The binding site on this RNA polymerase subunit sigma-70, from Megasphaera, poses a mixed chemical problem. Its helices display hydrophobic and aromatic side chains among many acidic ones, next to a loop carrying lysines, so a binder has to cover nonpolar surface while accommodating charge. All structures and outcomes here came from a structure prediction model, and real binding may differ.

Target sequence: MTAKEFLNQIRRQEKLLRAVERERDQIRADMLNLKGAKLNERVTGTKQSDLSDAYIRLETYEERVNDEWDRLIGLREQGKKLIATVEDADQQTILYDRYINCMSWEEIAVGMHYSWRHTLRVHGAALQNLKDVI

Starting minibinder: SEAETNRAIRRRELQAFLLEVVEILLEAEGIPSDEELNLFRQMKELLASDDAGSEEIPKKFKELFKKFLEAFQQ

The predicted pose of the binder on its target:
């Protein structure tokens, strides 16, 4: 696996985690709505099994969020070690912001007071200075 | 470790959320039972404890929450 492939894996893992977190957040919102629906629809009645079922589903997704966080933290730990091999401070900063902080190119460029094009140029140079993980 | 710290923070966040659910259910019920109020009190006490990383506290909190759901359904 190349260093670039590994660093991109960190970004993909964060995007996966955010997607799983969004689903977990929807389940939490649904649990609050089950309470609200019971208050508003007492004639039809919200079944007790609905709340228990929601809690079981929540538990499953909370465990998955935990697992995806553990994976992301592990990948970041390796990524930080790889990025630390780059001596140039600006190059190291761009790699850190891009892959550990998962910032967009626009956010990085603004923060470093770079043009978009210069940001990508420094990033390209930084990748050339990375040693392969495999 | 960072993983342990992160997991402990998420665990406390989940417990706080579940306690919010319990509190809202108690308000919706009108007159909560003594059992429901006692379970709620026990859950609040567990959440207030300084117990990062212990597996016993999250397990006990989960058990109390399940007992609350059973009591609430009666």
């Amino acid at each position: 696996m190349t260093a670039k492939e590994f660093l991109n894996q960190i970004r993909r893992q964060e995007k996966l985690l955010r997607a799983v977190e969004r689903e977990r957040d929807q389940i939490r919102a649904d649990m609050l709505n089950l309470k609200g629906a019971k208050l508003n629809e007492r004639v039809t009645g919200t079944k007790q099994s609905d709340l228990s079922d929601a809690y079981i589903r929540l538990e499953t997704y909370e465990e998955r969020v935990n697992d995806e966080w553990d994976r992301l933290i592990g990948l970041r730990e390796q990524g930080k070690k790889l990025i630390a091999t780059v001596e140039d401070a600006d190059q190291q900063t761009i790699l850190y912001d891009r892959y550990i902080n998962c910032m967009s190119w626009e956010e990085i460029a603004v923060g470093m007071h770079y043009s978009w094009r210069h940001t990508l140029r420094v990033h390209g140079a930084a990748l050339q200075n990375l040693k392969d993980v495999i | 470790s960072e993983a342990e710290t992160n997991r402990a923070i998420r665990r406390r966040e989940l417990q706080a959320f579940l306690l919010e659910v319990v509190e809202i259910l108690l308000e919706a019920e009108g007159i909560p039972s003594d059992e429901e109020l006692n379970l709620f009190r026990q859950m609040k006490e567990l959440l207030a404890s300084d117990d990062a990383g212990s597996e016993e506290i999250p397990k006990k909190f989960k058990e109390l929450f399940k007992k609350f759901l059973e009591a609430f359904q009666q």

The starting design met the target through its first and third helices, and was the initial best design so far against which candidates were compared.

The first candidate, N6D+F17D+A28S+K62I, was expected to reduce affinity greatly. The model could not place it reliably. In the starting design, binder Phe17 lay against the target's Arg28, Met31, Leu32 and Leu58, and binder Lys62 formed a salt bridge with target Glu59. Aspartate would put a charge into that largely nonpolar patch, and isoleucine cannot make the ion pair.

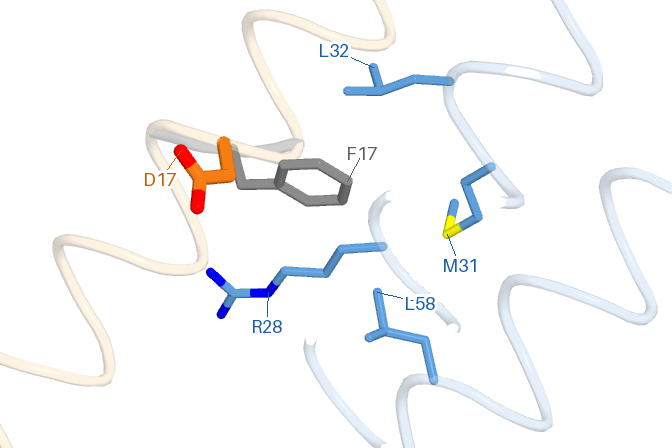
F17D laid onto the earlier design's pose beside target Arg28, Met31, Leu32 and Leu58, with the old side chain gray, the new one orange and the target's residues blue. Throughout, dashed lines are the polar contacts of just the one model drawn; only those that persist from model to model count as bonds in the text.

With F17P+L18I+K62T+F72K, predicted binding fell sharply, again without a dependable pose. Proline at binder position 17 removed the aromatic ring and probably disturbed the first helix, where neighboring Leu18 had rested on target Tyr55.

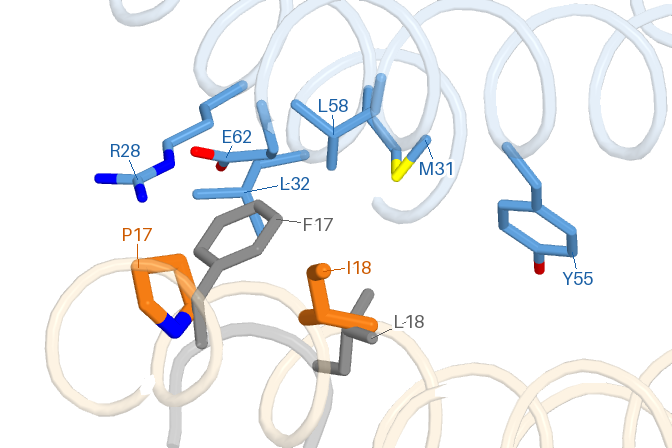
F17P and L18I with target Arg28, Met31, Leu32, Tyr55, Leu58 and Glu62.

E13F+F17E was also far less likely to bind, by the model, and its position on the target was uncertain. Binder Glu13 had only grazed target Arg28. A phenylalanine there, one helical turn away, apparently could not compensate for a carboxylate replacing Phe17.

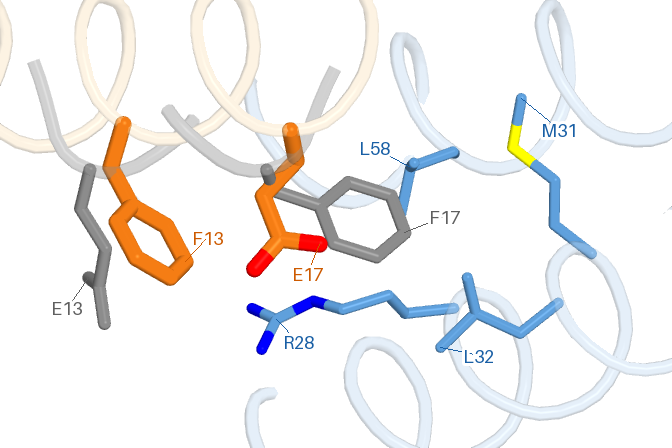
F17E and E13F with target Arg28, Met31, Leu32 and Leu58.

Computed binding went down steeply for E2D+N6S+R10P+K66R, which found no settled placement. Binder Arg10 had hydrogen-bonded to target Asn66 and lain along Trp69, while binder Asn6 touched target Trp69 and Ile73. Serine has less reach, and proline can neither donate that hydrogen bond nor sit comfortably within a helix.

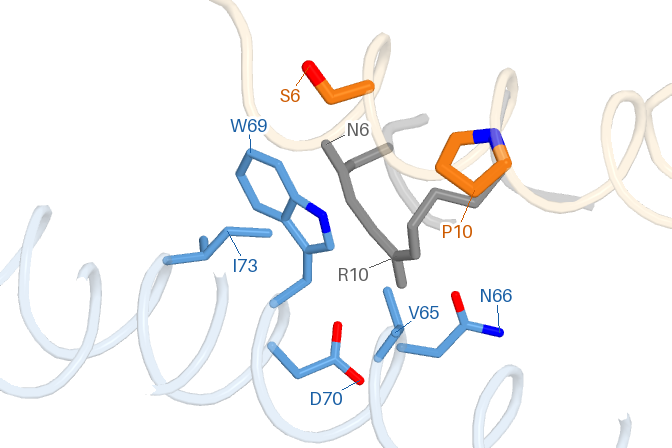
R10P and N6S with target Val65, Asn66, Trp69, Asp70 and Ile73.

R7Q+R10T+F17D+A28I brought a large drop in predicted affinity and no trustworthy complex. It removed binder Arg7, the salt-bridge partner of target Asp70, together with Arg10 and Phe17, so no single loss could be blamed.

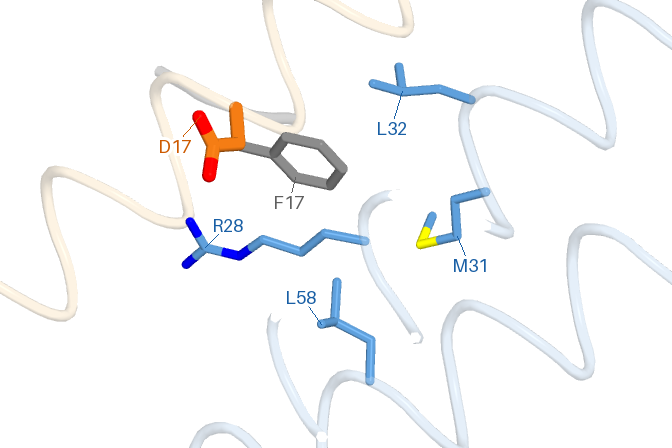
F17D laid onto the earlier design's pose, with target Arg28, Met31, Leu32 and Leu58.

For L14E+F17Y+A28G+F72M, predicted binding was greatly reduced. Binder Tyr17 kept the phenylalanine's contacts and added a hydrogen bond to the backbone of target Arg28. However, binder Glu14 placed a negative charge against target Glu62, where leucine had been, and Gly28 retained little of alanine's contact with target Leu39. Repulsion was a plausible cause, though a cost from the tyrosine hydroxyl could not be excluded.

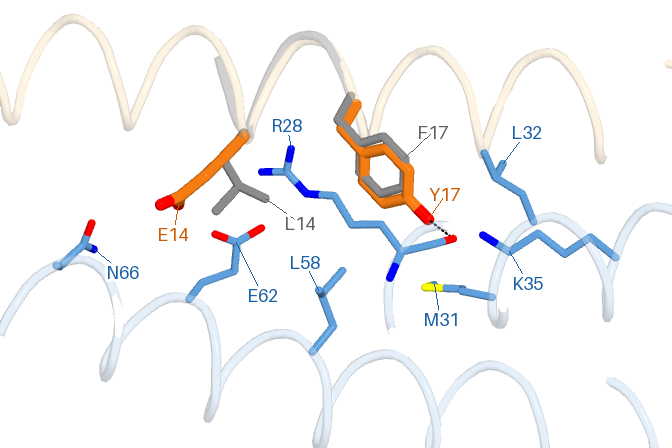
F17Y and L14E with target Arg28, Met31, Leu32, Lys35, Leu58, Glu62 and Asn66.

L18I+F65Y+F72A+Q73R lowered predicted affinity substantially. Binder Ile18 and Tyr65 still met target Tyr55, and Tyr65 gained a hydrogen bond to the backbone of target Leu51. Binder Arg73 lacked glutamine's backbone hydrogen bond to target Gln48, and binder Lys66 left Tyr55. With Arg7 also gaining salt bridges, the contacts did not explain so large a fall.

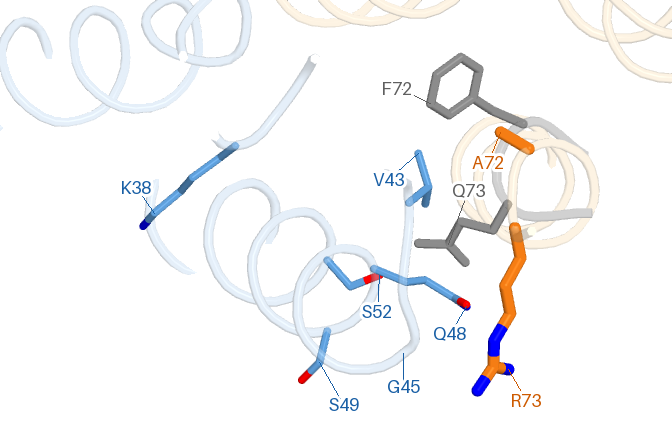
Q73R and F72A with target Lys38, Val43, Gly45, Gln48, Ser49 and Ser52.

N6Q+F17L was expected to weaken binding severely. Binder Leu17 still reached target Arg28, Met31 and Leu58 but not Leu32, and binder Gln6 kept target Trp69 but lost Ile73. Hydrophobic character alone may be insufficient at position 17, although either substitution could have contributed.

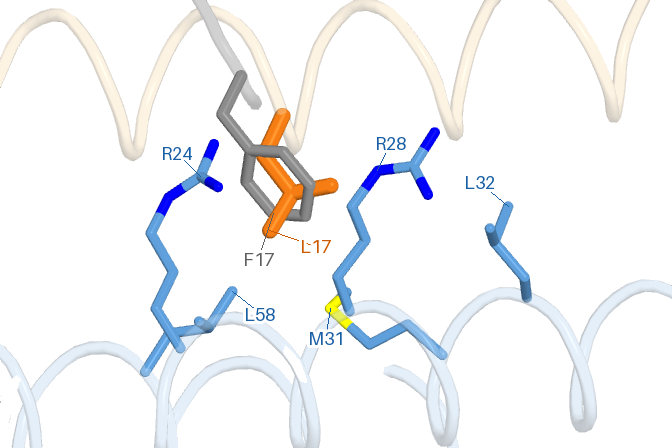
F17L with target Arg24, Arg28, Met31, Leu32 and Leu58.

Predicted affinity fell a long way with R7Q+R10L+L25A+F65N, and no reliable pose emerged. The binder lost both arginines that faced the target's Asn66 and Asp70, as well as the Phe65 ring against target Tyr55. Phe17 remained, so it was evidently not sufficient alone.

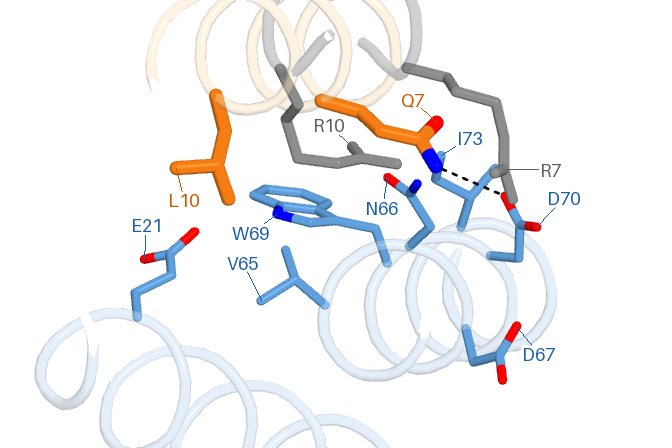
R10L and R7Q with target Glu21, Val65, Asn66, Asp67, Trp69, Asp70 and Ile73.

E13N+L69I left predicted binding essentially unchanged, and was not kept. Binder Asn13 hydrogen-bonded to target Arg28, and Ile69 sat against target Leu51 as leucine had. Both positions seemed to tolerate these modest changes.

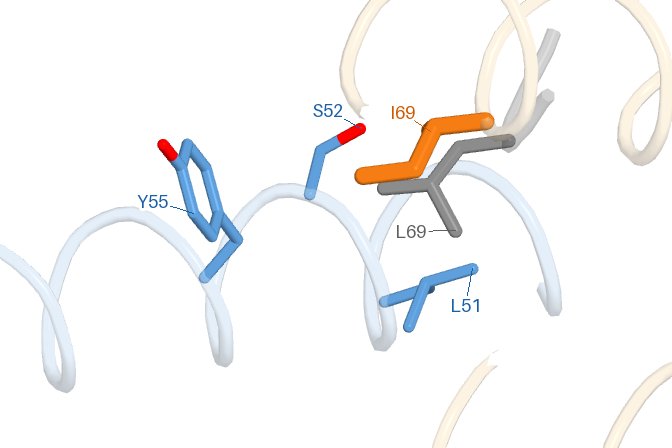
L69I with target Leu51, Ser52 and Tyr55.

A3K+I24K was expected to enhance affinity, and became the best design so far. Binder Lys3 kept alanine's contact with target Ile73 and extended to Asp70, while binder Arg7 added salt bridges to target Glu63 and Asp67. Binder Lys24 gave up isoleucine's contact with target Lys35 and just brushed Leu32. Extra positive charge near an acidic surface may have helped, but the two substitutions were not tested separately.

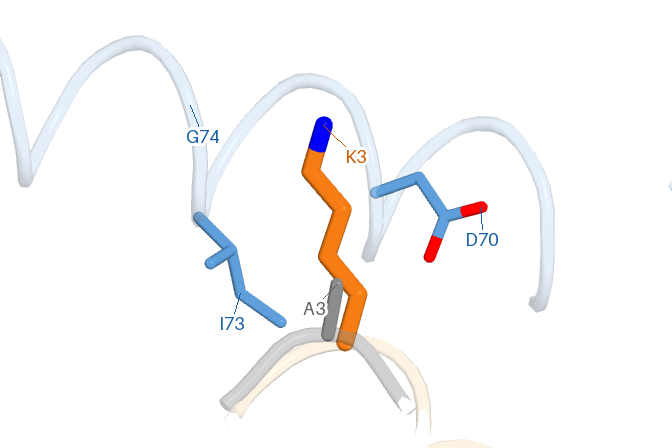
A3K with target Asp70, Ile73 and Gly74.

On this new background, F17A+Q74E sent computed binding far down. Binder Ala17 touched only target Arg28, leaving Met31, Leu32 and Leu58, although binder Val21 now met Leu32. Position 74 had no lasting target contact before or after, so loss of the ring was the likelier cause.

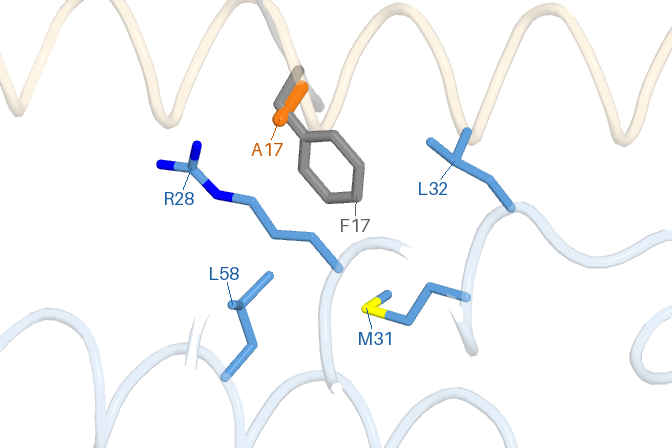
F17A with target Arg28, Met31, Leu32 and Leu58.

N6Q+F17L+L18I+A28F made binding much less likely, by the model. Binder Leu17 again missed target Leu32. Binder Gln6 hydrogen-bonded to target Trp69, Ile18 reached target Leu58 and Phe28 leaned on target Lys35, yet these additions did not rescue the design.

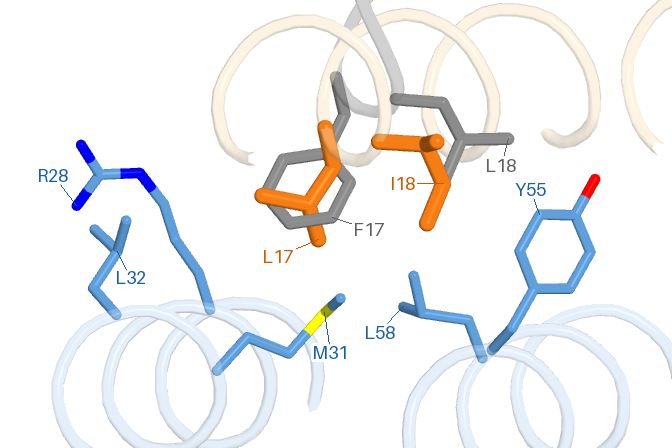
F17L and L18I with target Arg28, Met31, Leu32, Tyr55 and Leu58.

With E2K+E20P+E36R+K66E, predicted binding was heavily reduced. Binder Glu2 had sat unfavorably near target Glu77, but lysine there lost the contact with target Ile73 and found no steady partner. Binder Pro20 and Glu66 largely withdrew from target Leu32 and Tyr55, respectively, while Arg36 stayed off the interface. The proline may also have distorted the helix carrying Phe17.

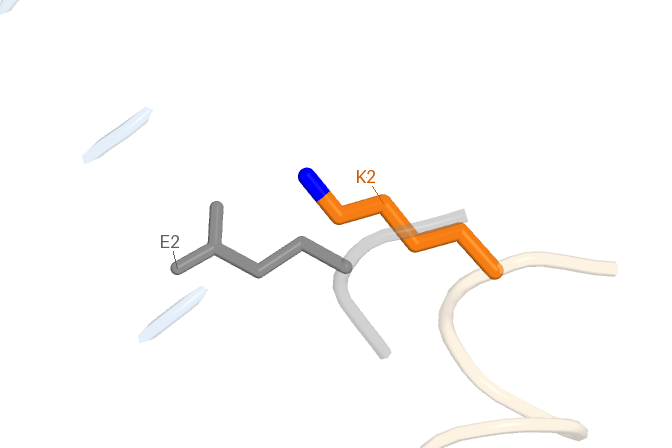
E2K, with the old binder laid onto the new pose and no target residue close enough to be drawn.

R7L+L25Y held predicted affinity about level, and was not adopted. Binder Leu7 gave up the salt bridges to target Glu63, Asp67 and Asp70. Binder Tyr25 kept target Leu51, exchanged Lys35 for Leu34 and hydrogen-bonded to the backbone of Met31. Either those salt bridges mattered little or the tyrosine offset their loss.

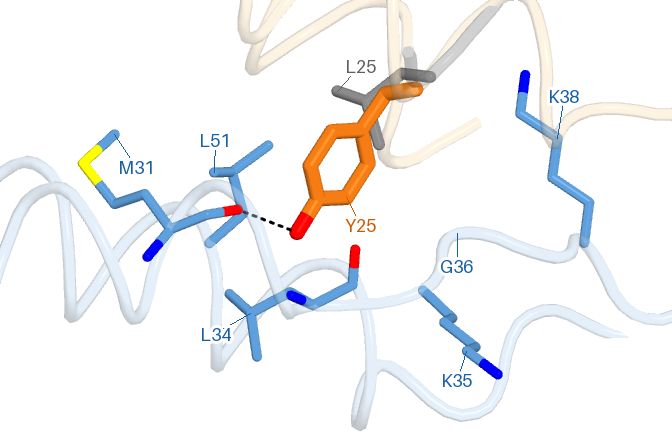
L25Y with target Met31, Leu34, Lys35, Gly36, Lys38 and Leu51.

Computed binding went down with E2S+K3E+K62E+F72W. Binder Glu3 lay against target Asp70 and near Glu77, and binder Glu62 turned the salt bridge with target Glu59 into a like-charge encounter. These reversals probably outweighed any benefit from binder Trp72 meeting target Lys47.

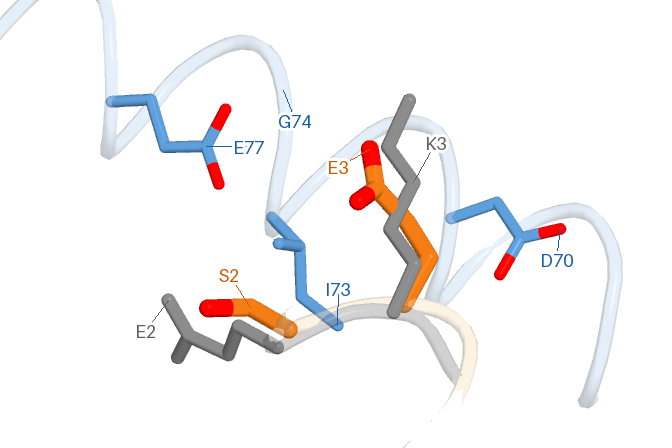
K3E and E2S with target Asp70, Ile73, Gly74 and Glu77.

Predicted affinity rose with L25Q+E29Q+P58H+Q73A, and all four substitutions were kept. Binder Gln25 preserved leucine's contact with target Leu51 and hydrogen-bonded to the backbone of target Leu34 and Gly36, while binder Val21 and Lys24 settled against target Leu32. Binder Gln29 lightly touched target Lys38 and Leu39, His58 stayed clear of the target, and Ala73 remained against target Gln48 without its hydrogen bond. An amide suits exposed loop backbone, making Gln25 a plausible but unisolated contributor.

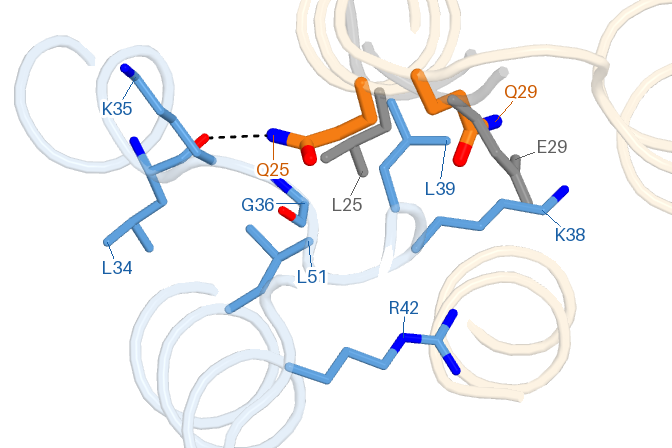
L25Q and E29Q with target Leu34, Lys35, Gly36, Lys38, Leu39, Arg42 and Leu51.

The best design overall was therefore A3K+I24K+L25Q+E29Q+P58H+Q73A, with a confidently modelled interface and better predicted binding than the start.

Final sequence: SEKETNRAIRRRELQAFLLEVVEKQLEAQGIPSDEELNLFRQMKELLASDDAGSEEIHKKFKELFKKFLEAFAQ

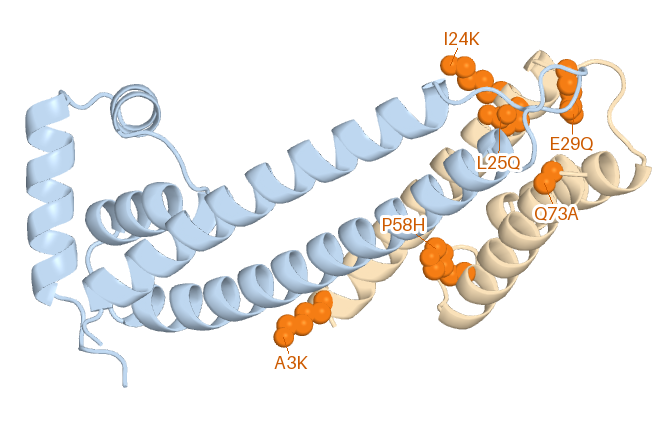
The final complex, with the target pale blue, the binder pale orange and side chains that differ from the start as orange spheres.

For this target, the predictions favored phenylalanine at binder position 17, covering target Arg28, Met31, Leu32 and Leu58. Every candidate that replaced it fared much worse, though each carried other substitutions. The best design also had nonpolar Leu14 against target Glu62, Leu18, Phe65 and Leu69 around target Tyr55, and Asn6 and Arg10 along target Trp69. The predictions favored positive side chains at binder positions 3 and 62, facing target Asp70 and Glu59, and a hydrogen-bonding side chain at position 25 beside the target's loop, while Arg7 appeared replaceable in one combination. They disfavored prolines within the first helix, smaller or acidic residues at position 17, and carboxylates at positions 3, 14 and 62, where the target is itself acidic.